Nanobody edits against 5-hydroxyisourate hydrolase

A tyrosine in the C-terminal tail marked the site on the target, 5-hydroxyisourate hydrolase from Alphaproteobacteria. The site also took in strands bearing histidines and leucines, and a loop near the N-terminus. All structures and effects on binding described here were computed, not measured.

Target sequence: MGRLTTHVLDTALGKPAAGLSLSLWREQDGAFECIRTAATNSDGRVDAPLLEGDAFRAGVYELRFEAGAYLVASGADLPDPLFLDIIPLRFGIADESGHYHVPLLLSPFGYSTYRGS

Starting nanobody: EVKLVESGGGLVQPGGSLRLSCAASGGTGRLLAMGWYRQTPGKQRDLVADIFSFGYIDYGDSVKGRFTISRDNTKNTVYLQMNSLKPEDTAVYYCARLLEFDEDGPPTPEFYWGQGTQVTVSS

Co-folded model of the target and the binder:
């Protein structure tokens, strides 16, 4: 069964990014609709997959991470305005039986994502 | 089991240099990043330098231009060359690896740590 998951790690502090808010958007007829909101738990994960079961369908998606709010709350010494605030990750799901893990490796002035194995 | 062994710490005068090394063994996960973090008493651990598997290198703001991270993949070892050391660089330095396990198990990019090596910069 296919599923979509994420994991946010704070690479400035070397730990999971707990309490980081995010939303999942799906492209429909040329526009994006918010289909899910969540926050990371103490391990930097979302407690349930962002998509699973019948909701897991092929299409174009975008995760939007509220990284700026997390970074401010974590006590980092940050400029005003923030360099990173909302981080959008647009990706495609082609295989409806596949597992899609789309993590965010986050620091105040840089981030990385990839499709996890 | 992942095993990280740091060496090269010690006492040095301001303006001096040290070279840290970290040898790794064990582990079956995909290597995402390797590097160095440091911690002073009562403070959170923070980044000194990381090398990501795709080649990106990230430095903490306070060490840019003074510290250089490098790796020797044949020895599974990461190094930190620390130049122009300042008293505020005094900390325990930890070798770190960020590993991700097979997707058949839980998707788990996780940090793994060495025991730490003390660096003291004292006038």
């Amino acid at each position: 069964m296919g599923r979509l998951t994420t994991h946010v790690l704070d690479t400035a502090l070397g730990k999971p990014a707990a309490g980081l808010s995010l939303s999942l958007w799906r492209e429909q007829d040329g526009a994006f609709e918010c289909i899910r909101t969540a926050a990371t738990n103490s391990d930097g994960r979302v407690d349930a997959p962002l998509l699973e079961g019948d909701a897991f369908r092929a299409g174009v998606y975008e995760l939007r991470f509220e990284a700026g709010a997390y970074l401010v709350a974590s006590g980092a010494d940050l400029p005003d305005p923030l360099f990173l605030d909302i981080i959008p990750l647009r990706f495609g799901i082609a295989d409806e039986s596949g597992h899609y893990h789309v993590p965010l490796l986050l620091s105040p002035f840089g981030y990385s994502t990839y499709r996890g194995s | 089991e992942v095993k990280l062994v740091e060496s090269g710490g010690g006492l040095v005068q301001p303006g001096g240099s040290l070279r840290l090394s970290c040898a790794a063994s064990g582990g079956t996960g995909r290597l995402l990043a390797m590097g160095w973090y440091r911690q002073t008493p009562g403070k959170q651990r923070d980044l000194v330098a990381d090398i990501f598997s795709f080649g990106y290198i990230d430095y903490g703001d306070s060490v840019k231009g003074r510290f250089t991270i490098s790796r020797d993949n044949t020895k599974n070892t990461v190094y930190l060359q620390m130049n122009s050391l300042k008293p505020e660089d005094t900390a325990v330095y930890y070798c770190a690896r960020l590993l991700e396990f097979d997707e058949d198990g839980p998707p788990t990019p996780e940090f793994y740590w060495g025991q730490g090596t003390q660096v003291t910069v004292s006038s």

Numbering ran sequentially along each chain, not by an antibody scheme. The binder's framework residues Tyr37 and Leu47 held the target loop around Thr11 and Ala12, while its Leu32 and Glu100 lay against target Tyr114. Each round began from the reference, the best design so far.

The first round combined Arg30His in CDR1 with Glu103Asp in CDR3, and predicted binding stayed about the same. Arg30 had only grazed target Tyr114, Arg115 and Ser117, and histidine made no lasting contact. Neither acid at binder position 103 engaged the target, so there seemed little to lose. Neither edit was kept.

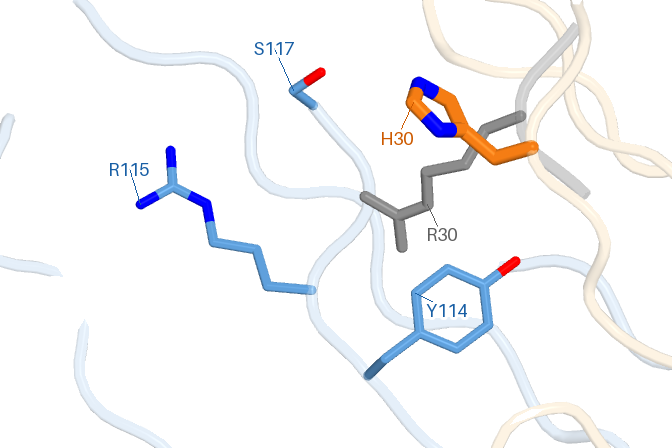
Arg30His near target Tyr114, Arg115 and Ser117, with the old side chain gray, the new one orange and target residues blue. These views use one predicted model apiece and draw its polar contacts as dashes; the text goes by what most predictions agree on, which may be fewer bonds.

The Phe111Ala variant, edited in CDR3, was predicted to bind less tightly than the reference. The phenyl ring had covered target Leu9, Thr11, Gly14 and Lys15. A methyl group probably could not fill that space, although the variant could not be placed reliably on the target.

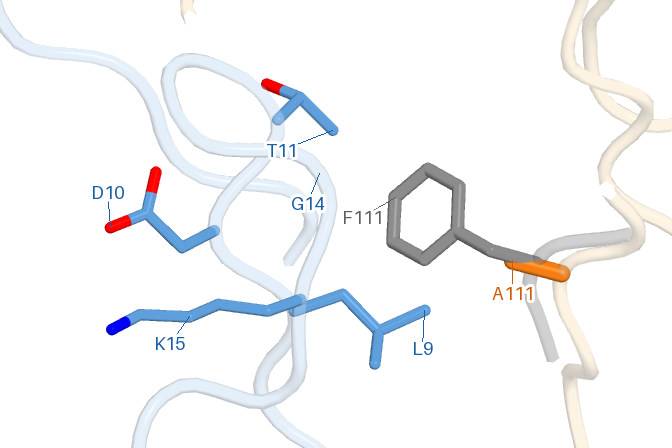
Phe111Ala laid onto the earlier pose, with target Leu9, Asp10, Thr11, Gly14 and Lys15.

Tyr56Lys in CDR2 favored binding in the model and entered the reference. Tyrosine had found no stable partner, whereas lysine brushed target Gly110 and Tyr111. A long, flexible side chain may have reached this edge more easily, but such light contact explained little.

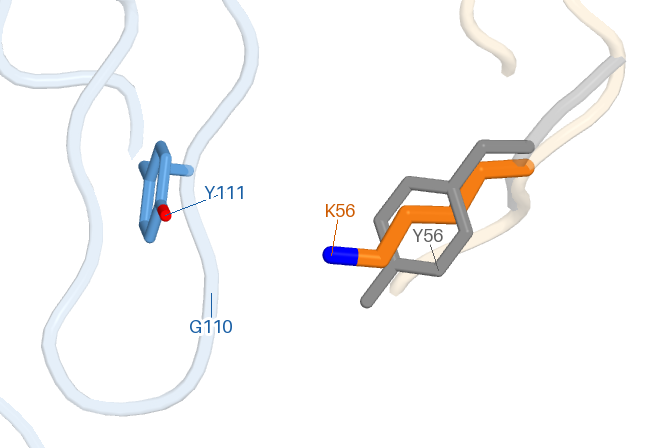
Tyr56Lys beside target Gly110 and Tyr111.

Arg30Lys was a neutral change for computed binding and was not retained. Arginine had skimmed the target's tail from Tyr114 to Ser117, and lysine skimmed only Ser117. As with histidine, giving up these glancing contacts appeared to cost little.

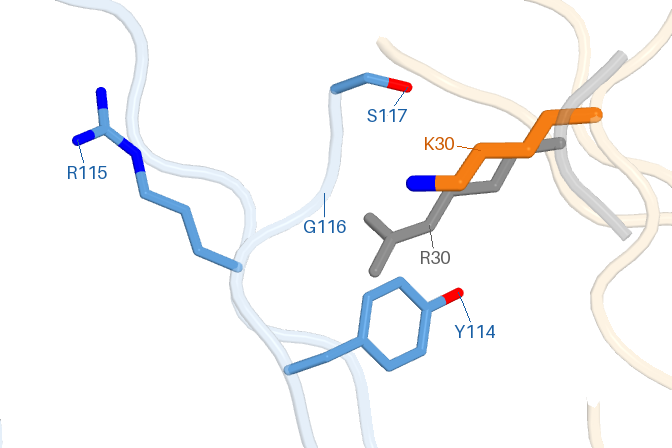
Arg30Lys with target Tyr114, Arg115, Gly116 and Ser117.

With Phe52Leu in CDR2, affinity was expected to fall. Phenylalanine had rested on target Thr11 and Leu105. Leucine, though also hydrophobic, may have lacked the breadth to span them, but the variant gave no trustworthy structure to check this against.

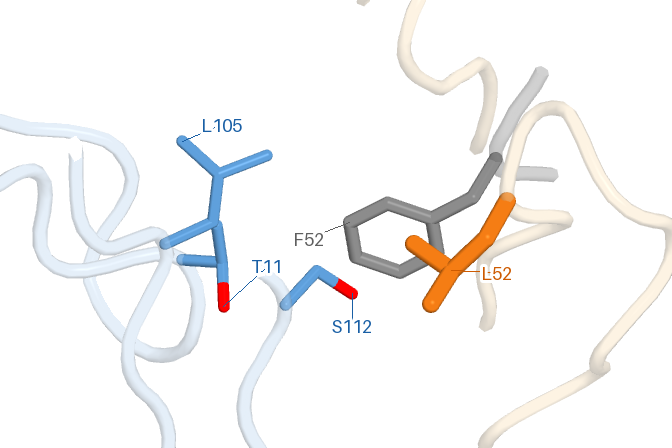
Phe52Leu with target Thr11, Leu105 and Ser112.

Pro106Glu and Pro107Phe, made together in CDR3, gave a better predicted binder and were carried forward. Pro106 had scarcely reached target Arg3, while glutamate formed a salt bridge with it. Pro107 had leaned on target His101, Gly116 and Ser117. Phenylalanine kept the packing against the tail and made a backbone hydrogen bond to His101. This round alone could not divide the credit.

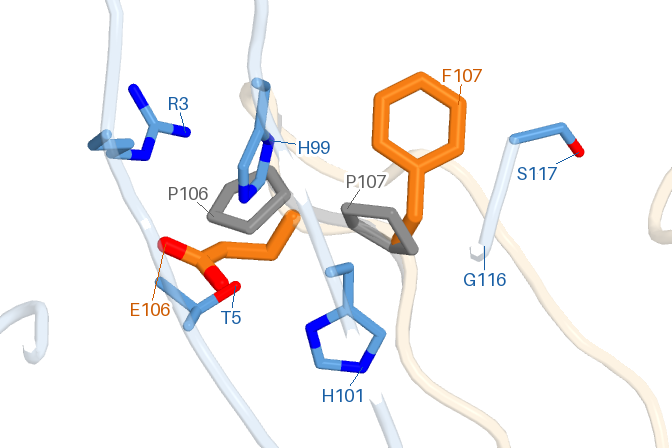
Pro106Glu and Pro107Phe with target Arg3, His101, Gly116 and Ser117.

With the reversion Phe107Pro in place, modelled binding was worse. The restored proline lost target His101, Gly116 and Ser117 and only grazed Arg45. Because binder Glu106 remained, this isolated a contribution from Phe107. Proline's constrained backbone, which has no amide hydrogen, may have suited this loop poorly.

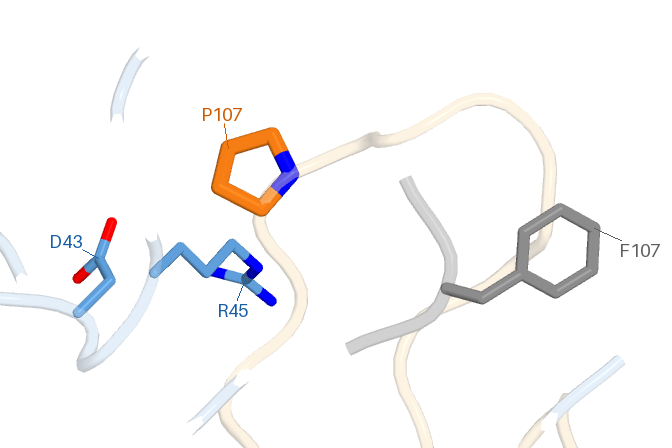
Phe107Pro with target Asp43 and Arg45, the old binder laid onto the new pose.

The Lys56His variant was computed to bind less tightly than the reference. Lysine's light contacts with target Gly110, Tyr111 and Ser112 disappeared, and a new hydrogen bond from binder Thr108 to target His7 evidently did not compensate. Both ring-bearing residues had now trailed lysine, suggesting that reach or positive charge mattered.

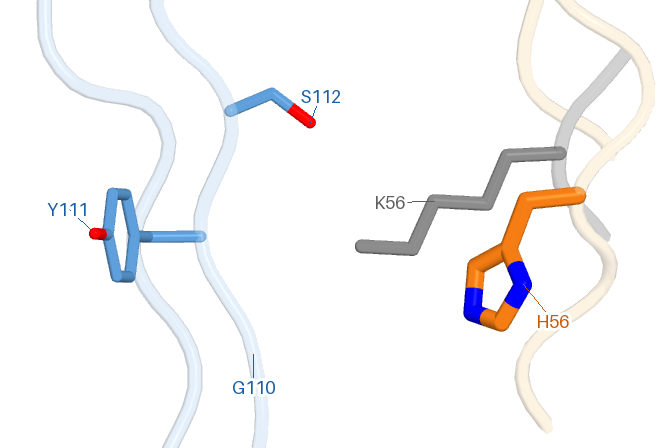
Lys56His beside target Gly110, Tyr111 and Ser112.

Pro109Tyr in CDR3 had a neutral influence on predicted binding and was set aside. Tyrosine kept proline's packing against target His7 and Leu9, extended it to His101 and Pro103, and hydrogen-bonded to His101 and Tyr114. Among other shifts, binder Leu98 left target Leu105 and binder Glu100 stopped packing against target Tyr114, so gains and losses may have cancelled.

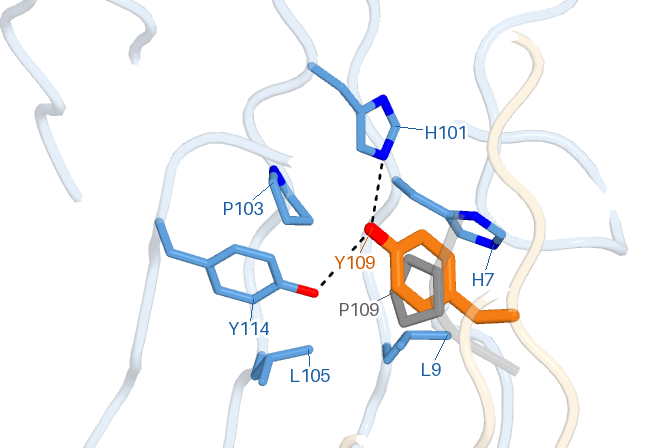
Pro109Tyr among target His7, Leu9, His101, Pro103 and Tyr114.

Phe107Val was also a neutral change in the model, and phenylalanine stayed. Valine sat against target His101 without the backbone hydrogen bond or the contacts with Gly116 and Ser117. Meanwhile binder Glu106 replaced Glu110 as the salt-bridge partner of target Arg45. An aromatic ring thus seemed dispensable here, even though proline had fared worse.

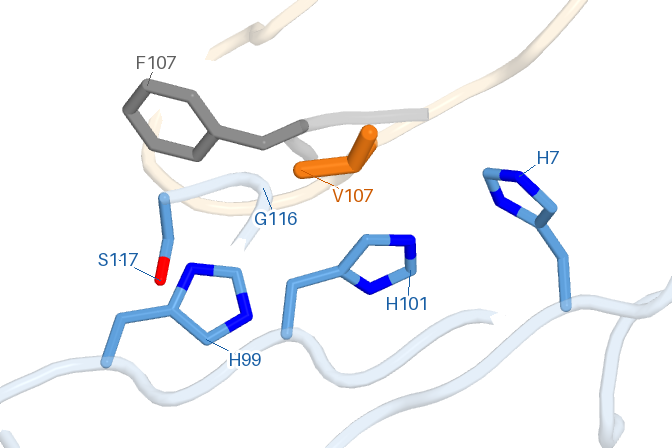
Phe107Val with target His99, His101, Gly116 and Ser117.

With Phe111Gln, predicted affinity fell sharply. Of the target patch formed by Leu9, Thr11, Gly14 and Lys15, glutamine retained only Gly14, and binder Thr108 and Glu110 lost their hold on target Arg45. Taken with the alanine result, this suggested that the patch needed a large nonpolar face, which a polar amide could not supply.

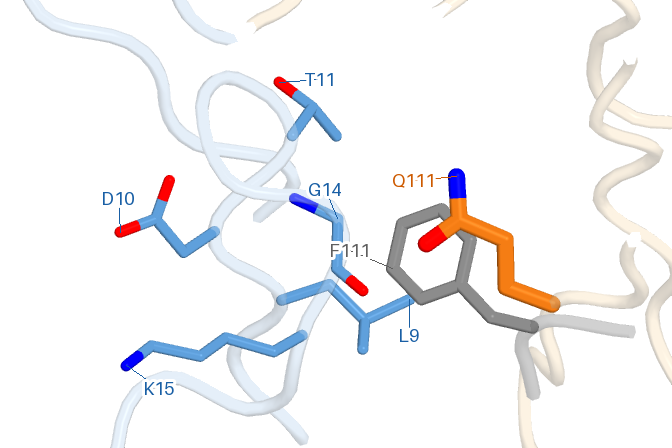
Phe111Gln with target Leu9, Asp10, Thr11, Gly14 and Lys15.

Glu100Tyr in CDR3 gave a poorer predicted binder than the reference. Glutamate had lain against target Tyr114 and hydrogen-bonded both to it and to the backbone of Ser117. Tyrosine held no persistent contact, probably because its bulky ring could not reproduce the carboxylate's arrangement of hydrogen-bond acceptors.

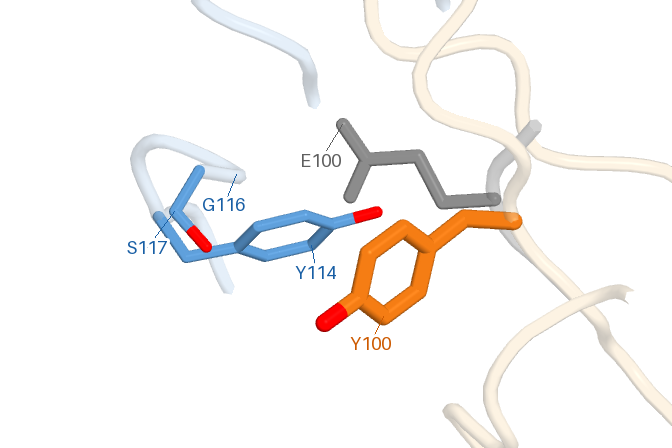
Glu100Tyr with target Tyr114, Gly116 and Ser117.

With Glu106Ala and Pro109Thr together, computed binding was about the same, and the reference stood. Alanine gave up the salt bridge to target Arg3. Threonine preserved the packing against target His7 and Leu9 and added a backbone hydrogen bond to His7. Either the salt bridge mattered little or the new bond offset its loss.

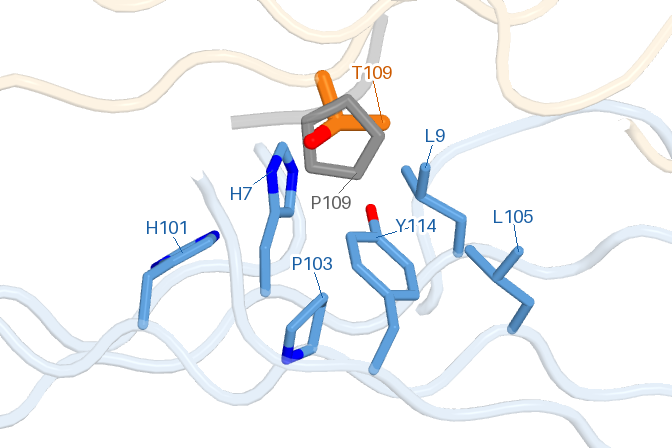
Pro109Thr among target His7, Leu9, His101 and Pro103.

The Thr108Ile variant, edited in CDR3, was predicted to bind more tightly and became the reference. Threonine had packed against and hydrogen-bonded to target Arg45, which isoleucine hardly reached, so local contacts did not explain the gain. The binder may have settled differently: its Arg30 gained a hydrogen bond to the backbone of target Gly116, and its Phe52 and Phe54 met target Thr11 and Leu105 respectively, though other contacts were lost.

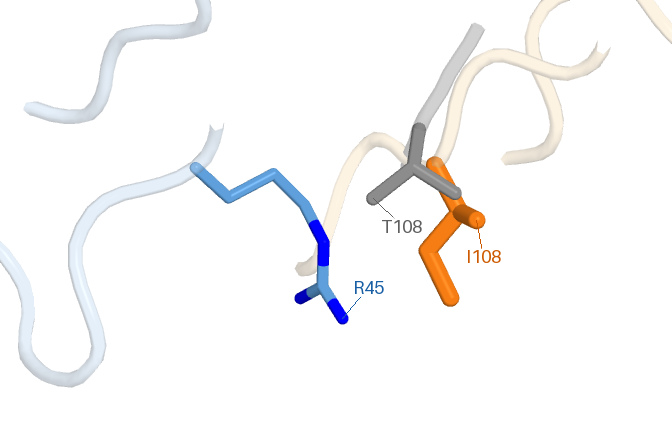
Thr108Ile with target Arg45, the old binder laid onto the new pose.

Tyr59Thr in CDR2 disfavored modelled binding. Tyrosine had only brushed target Phe109, and threonine found no steady partner. The contacts just gained by binder Arg30, Phe52 and Phe54 also vanished, hinting that the tyrosine supported the binding geometry indirectly.

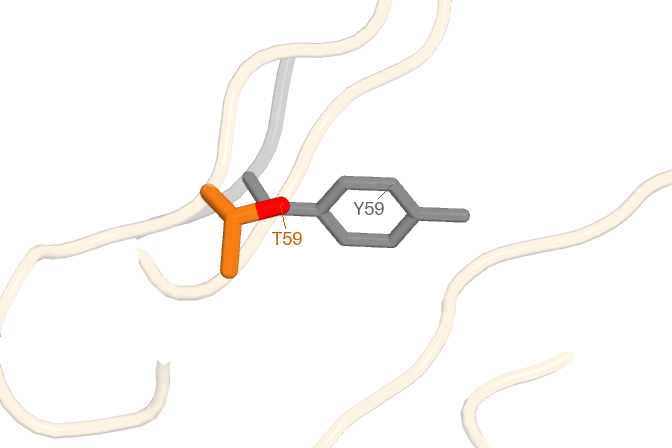
Tyr59Thr, with no target residue close enough to be drawn.

Ile108Val was a setback for predicted binding. Valine packed more closely against target Arg45 than isoleucine had, and binder Glu106 gained contacts. However, binder Phe107 lost its packing against target His99 and His101, despite regaining its backbone hydrogen bond, and binder Glu100 lost a hydrogen bond to target His7. The larger isoleucine may have positioned its neighbors better.

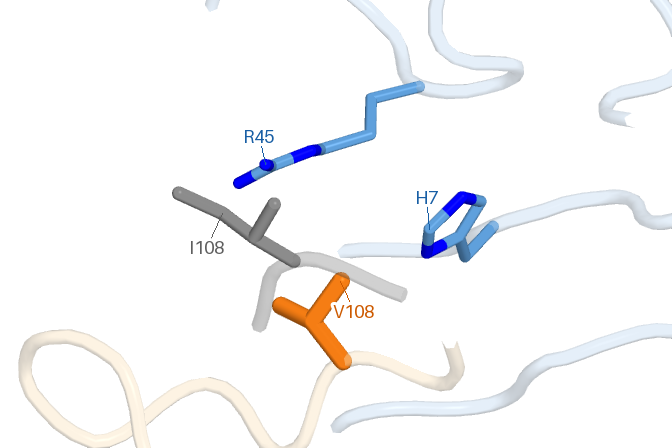
Ile108Val with target His7 and Arg45.

The best design overall carried Tyr56Lys, Pro106Glu, Pro107Phe and Thr108Ile. It was predicted to bind far better than the starting nanobody, with moderate confidence in the modelled interface.

Final sequence: EVKLVESGGGLVQPGGSLRLSCAASGGTGRLLAMGWYRQTPGKQRDLVADIFSFGKIDYGDSVKGRFTISRDNTKNTVYLQMNSLKPEDTAVYYCARLLEFDEDGEFIPEFYWGQGTQVTVSS

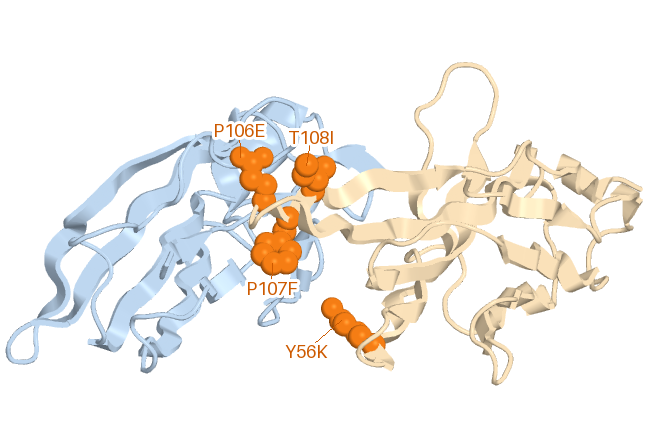
The whole final complex, with the target pale blue, the binder pale orange and side chains that differ from the start as orange spheres.

The predictions favored a binder with broad aromatic side chains on the target's nonpolar patches: Phe111 over target Leu9, Gly14 and Lys15, and Phe52 over target Thr11 and Leu105. They also favored a carboxylate at binder position 100, finally hydrogen-bonded to target His7 and Tyr114, and lysine at 56, reaching target Ser112. Binder Tyr37 and Leu47 still held the target's Thr11 and Ala12 backbone, but were never varied.

Within CDR3, the predictions preferred phenylalanine or valine at 107, beside target His101, and isoleucine at 108. Binder positions 30 and 109 tolerated the replacements tried, while the separate value of Glu106, finally paired with target Arg45, remained unresolved. The binder changes they advised against were a small or polar residue at 111, leucine at 52, tyrosine at 100, tyrosine or histidine at 56, proline at 107, and trimming Tyr59 or Ile108, even though those side chains scarcely met the target.